Engineer: The target is the growth inhibitor PemK from Corynebacterium: MPRNIYYAPDMDGNAEPGEVVWVTMPSHPPRQRSMLVVGRERNEVLGLLISPESEHANDERWLGIGAGEWHESGKPCWVRLDKTLIVPESDLHRSGTIIPPRRFERVANRLRDRFDWG

The starting nanobody, numbered sequentially along its chain like the target, is: EVQLLESGGGEVQPGGSLRLSCAASGFTVSSYMMSWYRQAPGKQREWVSVIGSNGITYYAESVKGRFTISRDNAKNTLYLQMSSLRAEDTAVYYCAKSVLISFPPDPEDVDYWGQGTLVTVKP

Co-folded model of the target and the binder:
């Protein structure tokens, strides 16, 4: 799917690229996971999973975004680049957390370079 | 209790058409990501199409232009209109309910599966 990516966290209330949100993953039992918003298609949000698992440091499918408010532990985290989630905006739980623009741009550049984003 | 019941499968000549239906109960079809998957003998289940809660549709490249996903909210039913059928479209077709989908598609994202309906395209 062709996608354009740009940093655009919104002042007025919709989840926009650069925001970190929560989504309930379909598993048994269901799990809540944070994801980095990277795009929108009308009322659907495109996101990348965020994980604190340090083994991702050696995995090209993941990109480090460091520590921040996107995980309660304060541990360094990684975003998964090779799997894009599409989630209806009504199913998102928002915390108001925004990734700094330089870290977002690292993600955006990797997506453009390796995954055919625009 | 969530239930998904597919119907409309059958035998068809190459170039033919079929419409599959998936009658849903226990939830509202328009509130979820609704998909069709298929599984040919000896192969892994593969994604065919999805319609999102907002009505936006996505298709696998192998079926784009030949298949149309739709829904009827009054009947709580998902459809797959298949045309220009080919031998490689022979499979059991499954209706699927999800909160979200991923790209590339991952069957592990599916919450509930239907029982399936067989489509056979004669050689």
């Amino acid at each position: 799917m062709p996608r354009n990516i740009y940093y655009a966290p919104d002042m007025d209330g919709n989840a926009e690229p650069g925001e970190v949100v929560w989504v309930t993953m379909p598993s048994h039992p269901p799990r809540q996971r944070s994801m980095l918003v990277v795009g929108r298609e009308r009322n659907e949000v495109l996101g990348l999973l965020i994980s604190p698992e340090s083994e991702h440091a050696n995995d090209e499918r993941w990109l480090g975004i460091g520590a921040g408010e996107w995980h309660e532990s304060g541990k360094p985290c990684w975003v998964r680049l090779d799997k894009t989630l599409i989630v209806p905006e009504s199913d998102l739980h928002r915390s108001g957390t925004i990734i700094p623009p330089r870290r977002f741009e690292r993600v955006a550049n990797r997506l453009r370079d390796r995954f055919d984003w625009g | 209790e969530v239930q998904l019941l597919e119907s409309g499968g059958g035998e068809v000549q190459p170039g033919g058409s079929l419409r599959l239906s998936c009658a849903a109960s226990g939830f509202t079809v328009s509130s979820y990501m609704m998909s069709w998957y298929r599984q040919a003998p000896g192969k892994q289940r593969e994604w065919v199409s999805v319609i999102g809660s907002n009505g936006i549709t996505y298709y696998a490249e192998s079926v784009k232009g030949r298949f149309t996903i739709s829904r009827d909210n009054a009947k709580n039913t998902l459809y797959l209109q298949m045309s220009s059928l080919r031998a490689e479209d022979t499979a059991v077709y499954y209706c699927a309910k999800s909160v979200l989908i991923s790209f590339p598609p991952d069957p592990e994202d599916v919450d509930y599966w239907g029982q399936g309906t067989l489509v056979t395209v004669k050689p």

Analyst: All the structures and binding outcomes here are computed predictions, not measurements.

Engineer: The binder's Asn54, in CDR2, rests against the target's Asn43 and Glu44. Could N54S weaken the interaction?

Analyst: Unlikely; it is predicted to strengthen it. Ser54 hydrogen-bonds to the target's Glu44, including through the backbone. The shorter side chain probably lets the loop settle at a good bonding distance. This variant becomes the parent sequence.

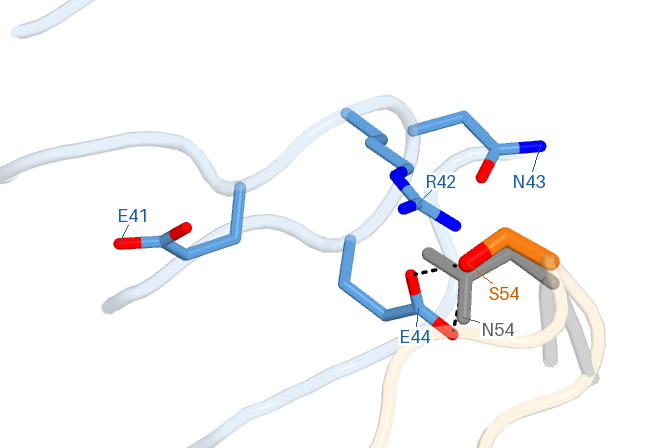
N54S beside target residues Glu41 to Glu44, with the old side chain gray, the new one orange and the target's residues blue. Each close-up shows one of several predicted models, with close polar atoms joined by dashes; the text counts only contacts that most of the models share.

Engineer: Asp109, in CDR3, forms a salt bridge with the target's Lys83. Is D109F bad news for binding?

Analyst: No, good news: predicted binding rises sharply. Phe109 gives up the salt bridge and lies against the target's Met25, Pro26 and Leu85. Covering this nonpolar patch with a ring is probably worth much more than the charge pair. The replacement is kept.

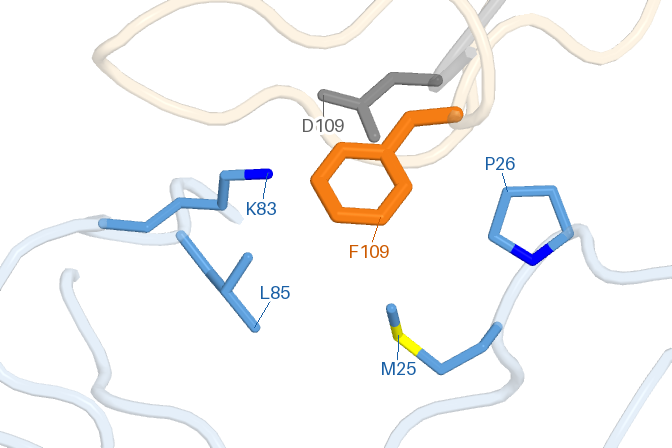
D109F with the target's Met25, Pro26, Lys83 and Leu85.

Engineer: Met33, in CDR1, now touches the target's Glu44, Ile86, Val87 and Pro88. After M33F, does binding go down?

Analyst: No, in the model it goes up instead. Phe33 keeps those neighbors except Val87, so the gain isn't from new partners. A flat, less flexible side chain may fit this surface better. M33F joins the parent sequence.

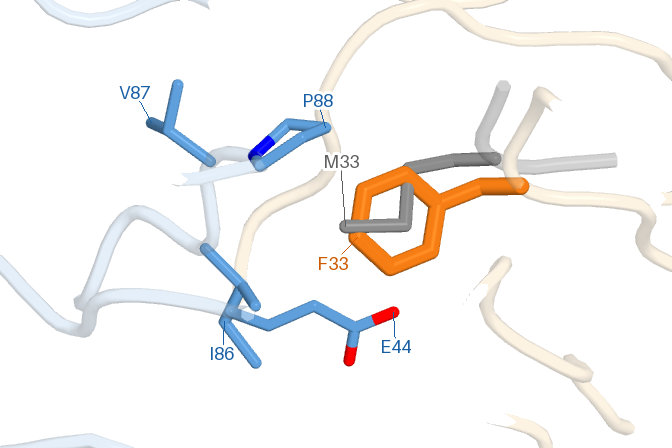
M33F with the target's Glu44, Ile86, Val87 and Pro88.

Engineer: Ser102, in CDR3, sits against the target's Lys83 and Leu85. True or false: the S102N variant binds less tightly than the parent sequence.

Analyst: True, it is predicted to bind far less tightly. Asn102 loses Leu85, and although the binder's Pro104 gains a backbone hydrogen bond to Lys83, its Asp106 and Phe109 stop packing against that lysine. The larger side chain seems to disturb the loop's fit, so serine stays.

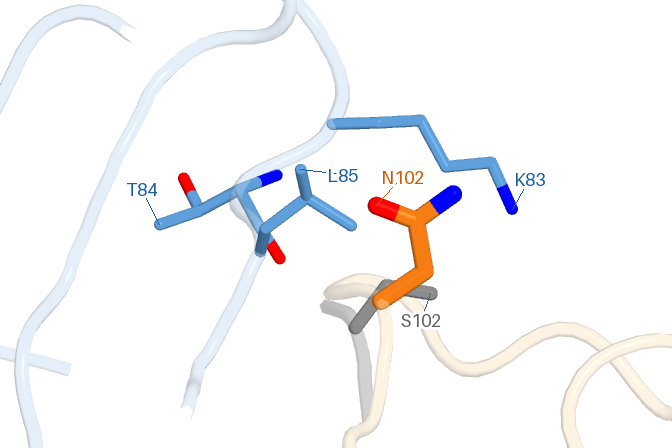
S102N with the target's Lys83, Thr84 and Leu85.

Engineer: In the parent sequence, Phe109 contacts the target's Met25, Pro26, Lys83 and Leu85. Could going back with F109D weaken the interaction?

Analyst: Yes, it is expected to weaken it greatly. Aspartate recovers the salt bridge to Lys83 but leaves the nonpolar patch, and CDR2 loses its backbone hydrogen bonds to the target's Glu44. This again suggests that covering the patch matters more than charge here. Phe109 stays.

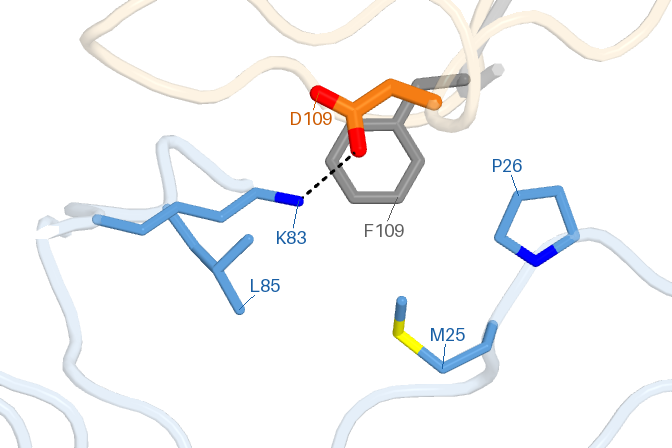
F109D with the target's Met25, Pro26, Lys83 and Leu85.

Engineer: Asp106, also in CDR3, lies against the target's Lys83 and forms a salt bridge with it. Is D106I bad news for binding?

Analyst: Yes, predicted binding suffers badly. Ile106 only grazes the lysine, and the binder's Phe109 loses contact with it too. Unlike the ring at 109, isoleucine finds no nonpolar patch, so probably nothing repays the lost salt bridge. Asp106 is retained.

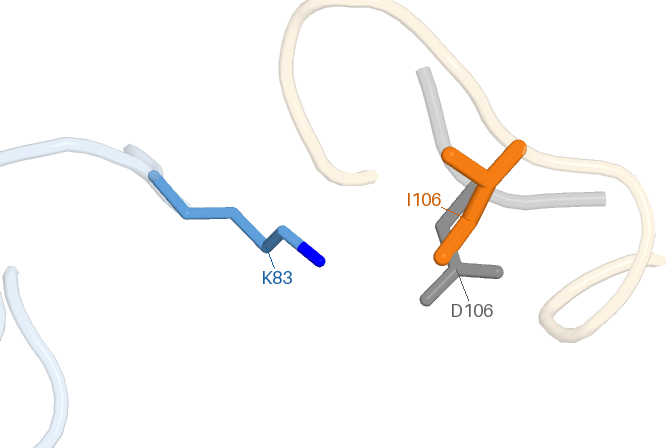
D106I with the target's Lys83.

Engineer: The binder's Ser54 now nestles against the target's Arg42 and Glu44, with hydrogen bonds to both. Does binding drop after S54R?

Analyst: Yes, it drops steeply in the prediction. Arg54 just leans on the target's Asn43, forming no salt bridge despite the glutamates nearby. The serine's hydrogen bonds vanish, as does one from the binder's Ser53 to Glu44. This spot appears to need a small residue, and Ser54 stays.

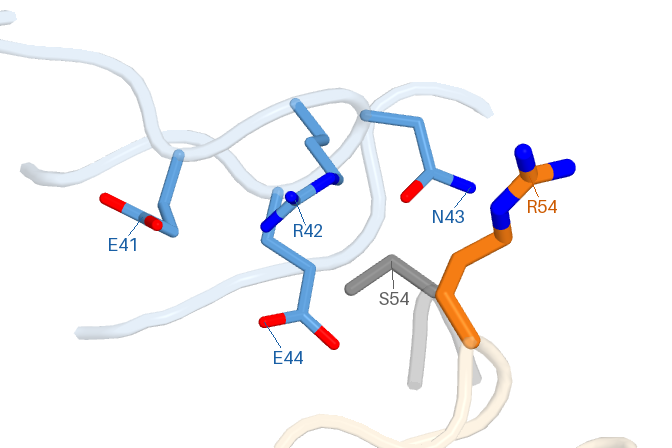
S54R with the target's Glu41, Arg42, Asn43 and Glu44.

Engineer: Back to the binder's Ser102, beside the target's Lys83 and Leu85. True or false: the S102Y variant binds less tightly than the parent sequence.

Analyst: True, modelled binding is much weaker. Tyr102 keeps both neighbors and adds the target's Met25 and Thr84, but the binder's Asp106 and Phe109 again lose their packing on Lys83. As with asparagine, extra bulk probably unsettles the surrounding loop. Ser102 remains.

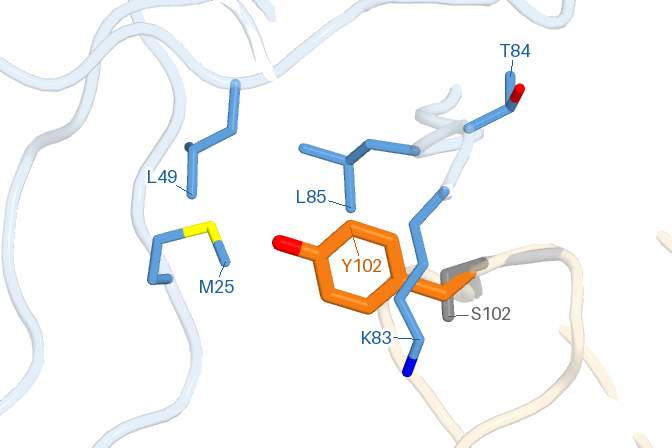
S102Y with the target's Met25, Lys83, Thr84 and Leu85.

Engineer: Tyr58, in CDR2, touches the target's Met1 and Ile86. Could Y58K weaken the interaction?

Analyst: Unlikely; it is predicted to stay similar. Lys58 trades those contacts for a salt bridge with the target's Glu41, while the binder's Ser53 and Ser54 lose their backbone hydrogen bonds to the target's Glu44. Gains and losses may cancel. The parent sequence keeps Tyr58.

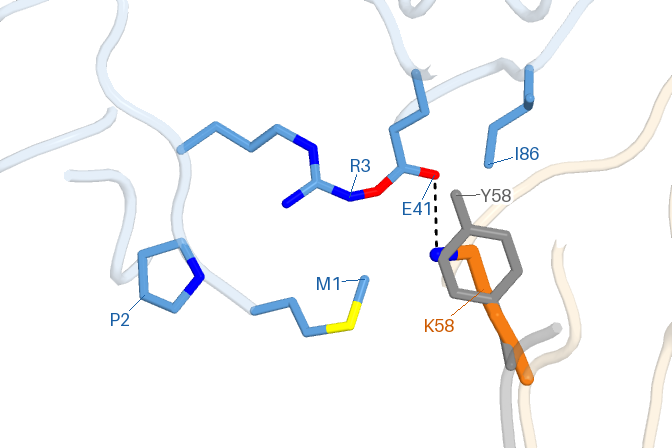
Y58K with the target's Met1, Glu41 and Ile86.

Engineer: Phe103, in CDR3, also touches the target's Met1 and Ile86, and its backbone hydrogen-bonds to that of the target's Thr84. Is F103R bad news?

Analyst: Yes, computed binding suffers. Arg103 keeps the backbone bond and the Ile86 contact, and gains a salt bridge to the target's Glu41. However, it loses Met1 and sits close to the target's Arg3. Repulsion and the missing ring plausibly outweigh the new charge pair, so Phe103 stays.

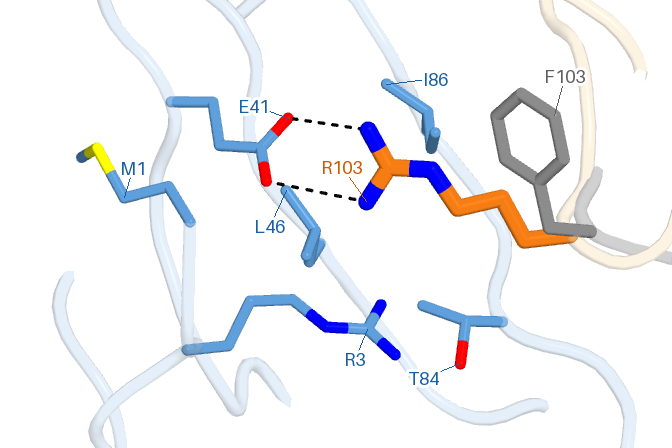
F103R with the target's Met1, Arg3, Glu41, Thr84 and Ile86.

Engineer: The binder's Phe109 covers the target's Met25, Pro26 and Leu85 and reaches Lys83. After F109Y, does binding go down?

Analyst: No, it stays about level in the model. Tyr109 no longer reaches Lys83 but covers the same nonpolar patch, suggesting that the ring does the work and the hydroxyl is tolerated. With no clear gain, phenylalanine stays.

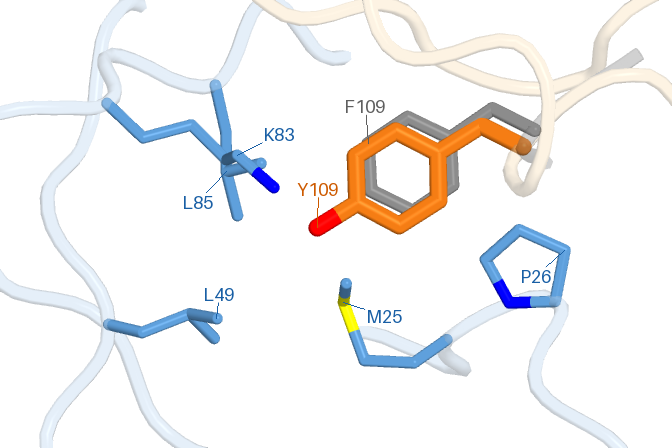
F109Y with the target's Met25, Pro26, Lys83 and Leu85.

Engineer: Take the binder's Tyr58 again, resting on the target's Met1 and Ile86. True or false: the Y58Q variant binds less tightly than the parent sequence.

Analyst: False; predicted binding is roughly equal. Gln58 touches only Met1, and CDR2 again loses its backbone hydrogen bonds to the target's Glu44. Since lysine and glutamine are both tolerated, neither this ring nor those particular bonds seem essential. The parent sequence is unchanged.

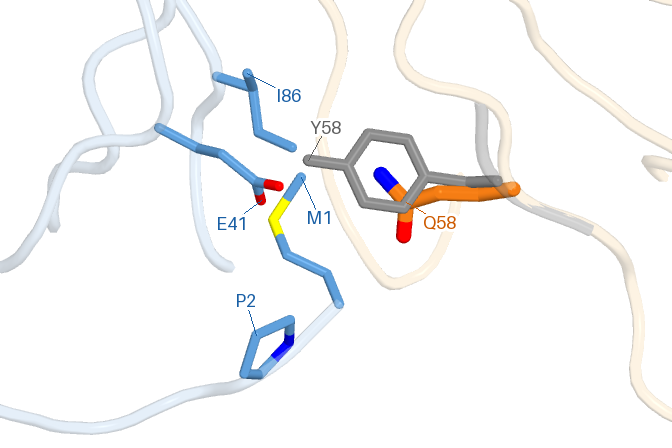
Y58Q with the target's Met1, Pro2, Glu41 and Ile86.

Engineer: Ile101, in CDR3, packs against the target's Ile86, and their backbones share a hydrogen bond. Could I101L weaken the interaction?

Analyst: Yes, the predicted loss is large. Leu101 keeps both interactions, so its own contacts don't explain the result. Further along the loop, Asp106 and Phe109 lose their packing on the target's Lys83. Isoleucine branches next to the backbone and favors an extended chain, which may help hold CDR3 in shape. It stays.

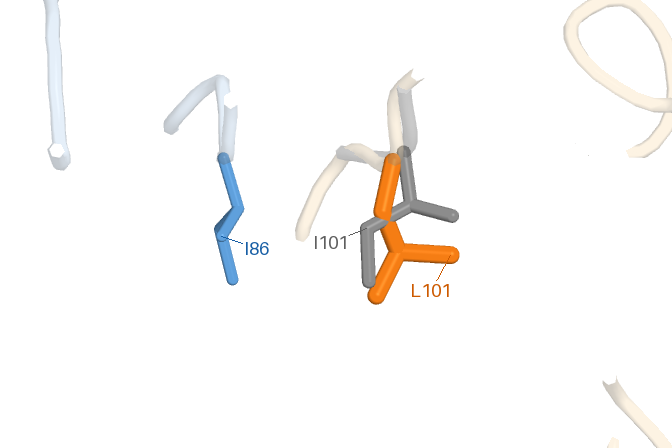
I101L with the target's Ile86.

Engineer: The binder's Phe33 lies across the target's Glu44, Ile86 and Pro88. Is F33G bad news for binding?

Analyst: Yes, binding is expected to suffer greatly. Gly33 makes no lasting contact with the target, and the binder's Phe103 comes away from Ile86. Removing the ring likely leaves a gap, and glycine may also loosen CDR1. The replacement is dropped.

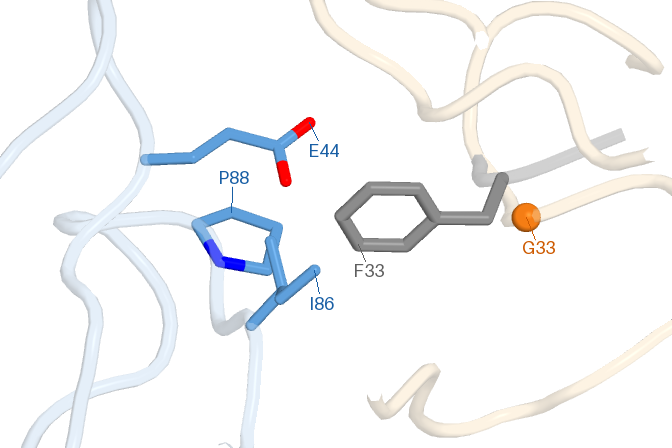
F33G with the target's Glu44, Ile86 and Pro88.

Engineer: The binder's Ile101 meets the target's Ile86 through both packing and a backbone bond. Does binding fall after I101M?

Analyst: Yes, it falls in the prediction. Met101 preserves the backbone bond but loses the packing. A flexible, unbranched side chain apparently can't reproduce isoleucine's fit, even though it is nonpolar. Ile101 is retained.

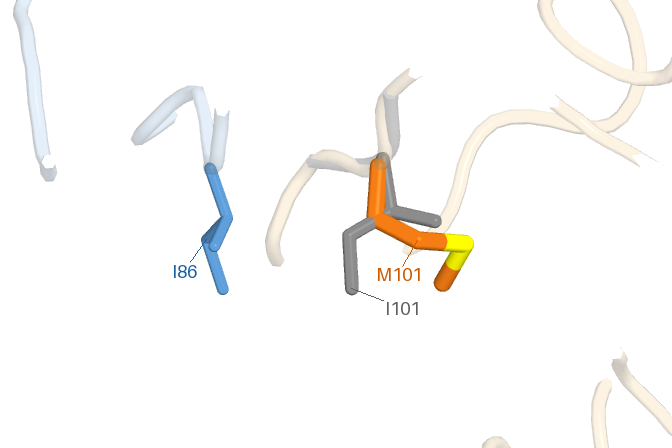
I101M with the target's Ile86.

Engineer: I101Y puts a ring at that same contact with the target's Ile86. True or false: this variant binds less tightly than the parent sequence.

Analyst: True, it is modelled as binding far less tightly. Tyr101 keeps only the backbone bond, while the binder's Tyr58 and Leu100 lose the target's Ile86 and Val87, respectively. Together with leucine and methionine, this suggests that the position depends on isoleucine's particular shape, so Ile101 stays.

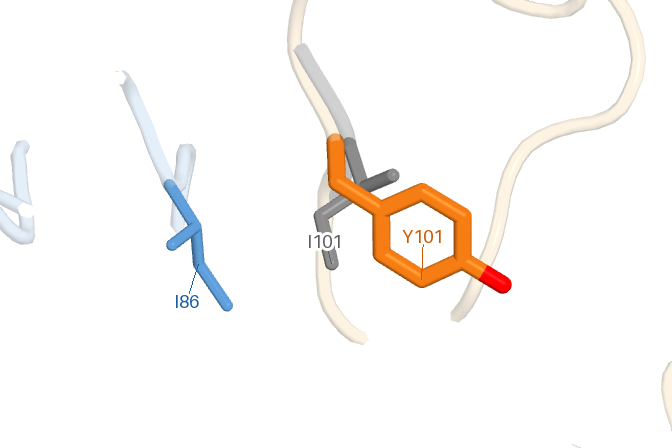
I101Y with the target's Ile86.

Engineer: Asp111, late in CDR3, only brushes the target's Pro26. Could D111Q weaken the interaction?

Analyst: Unlikely; it is expected to stay similar. Gln111 has no persistent contact with the target. The position is at the edge of the interface, where its charge probably matters little. The parent sequence keeps Asp111.

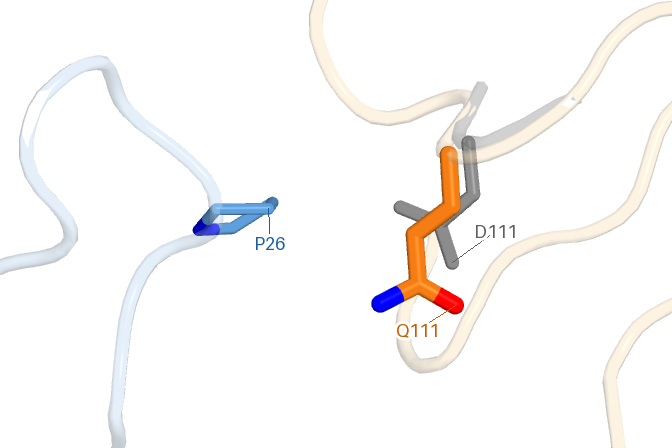
D111Q with the target's Pro26.

Engineer: F33A leaves a methyl group where the binder's ring meets the target's Glu44, Ile86 and Pro88. Is that bad news for binding?

Analyst: Yes, predicted binding suffers heavily. Ala33 makes no stable contact with the target, and CDR2 loses contacts with the target's Arg42 and Glu44. Alanine lacks glycine's flexibility, so the missing bulk is the likelier cause of both losses. Phe33 stays.

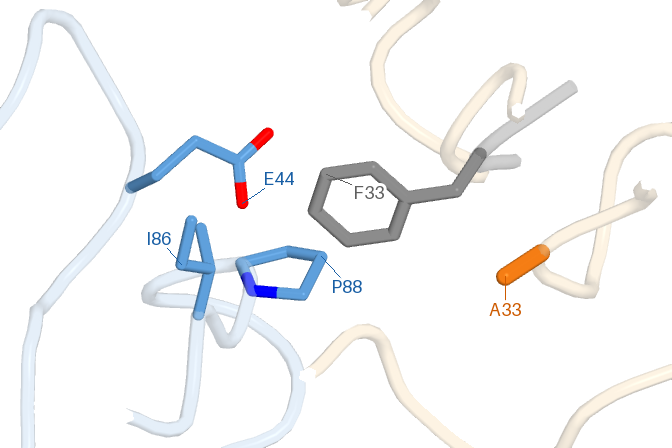
F33A with the target's Glu44, Ile86 and Pro88.

Engineer: Which design comes out best overall?

Analyst: The one carrying M33F+N54S+D109F, which is predicted to bind far better than the start, with a confidently modelled interface. Its sequence is: EVQLLESGGGEVQPGGSLRLSCAASGFTVSSYFMSWYRQAPGKQREWVSVIGSSGITYYAESVKGRFTISRDNAKNTLYLQMSSLRAEDTAVYYCAKSVLISFPPDPEFVDYWGQGTLVTVKP

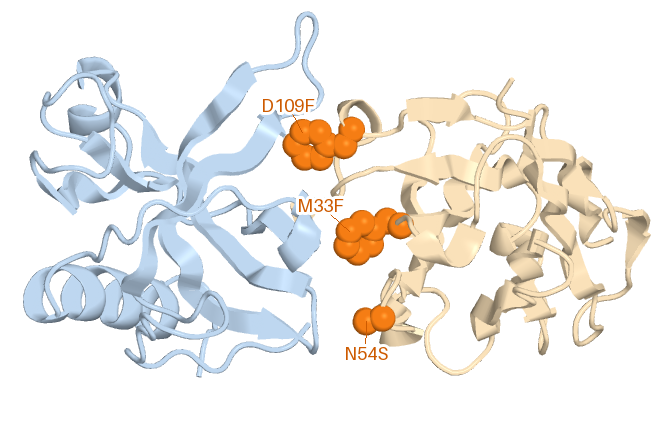
The final complex, with the target pale blue, the binder pale orange and the side chains that differ from the start as orange spheres.

Engineer: What does this target want from a binder?

Analyst: The predictions favor a CDR3 that pairs backbone to backbone with the target's strand at Thr84 and Ile86, using Phe103 and Ile101. They also favor aromatic rings on the surfaces nearby: phenylalanine at binder position 33 against the target's Glu44, Ile86 and Pro88, and phenylalanine or tyrosine at 109 over the target's Met25, Pro26 and Leu85. Among the binder's polar residues, they favor a small serine at 54 beside the target's Arg42 and Glu44, another serine at 102, and aspartate at 106 to pair with the target's Lys83. Binder positions 58 and 111 tolerate the replacements tried.

The predictions argue against enlarging either serine, stripping the bulk from position 33, or exchanging Ile101 even for leucine. Charge has to be judged site by site: they favor keeping the salt bridge at 106, but not giving up a ring at 103 or 109 to make one.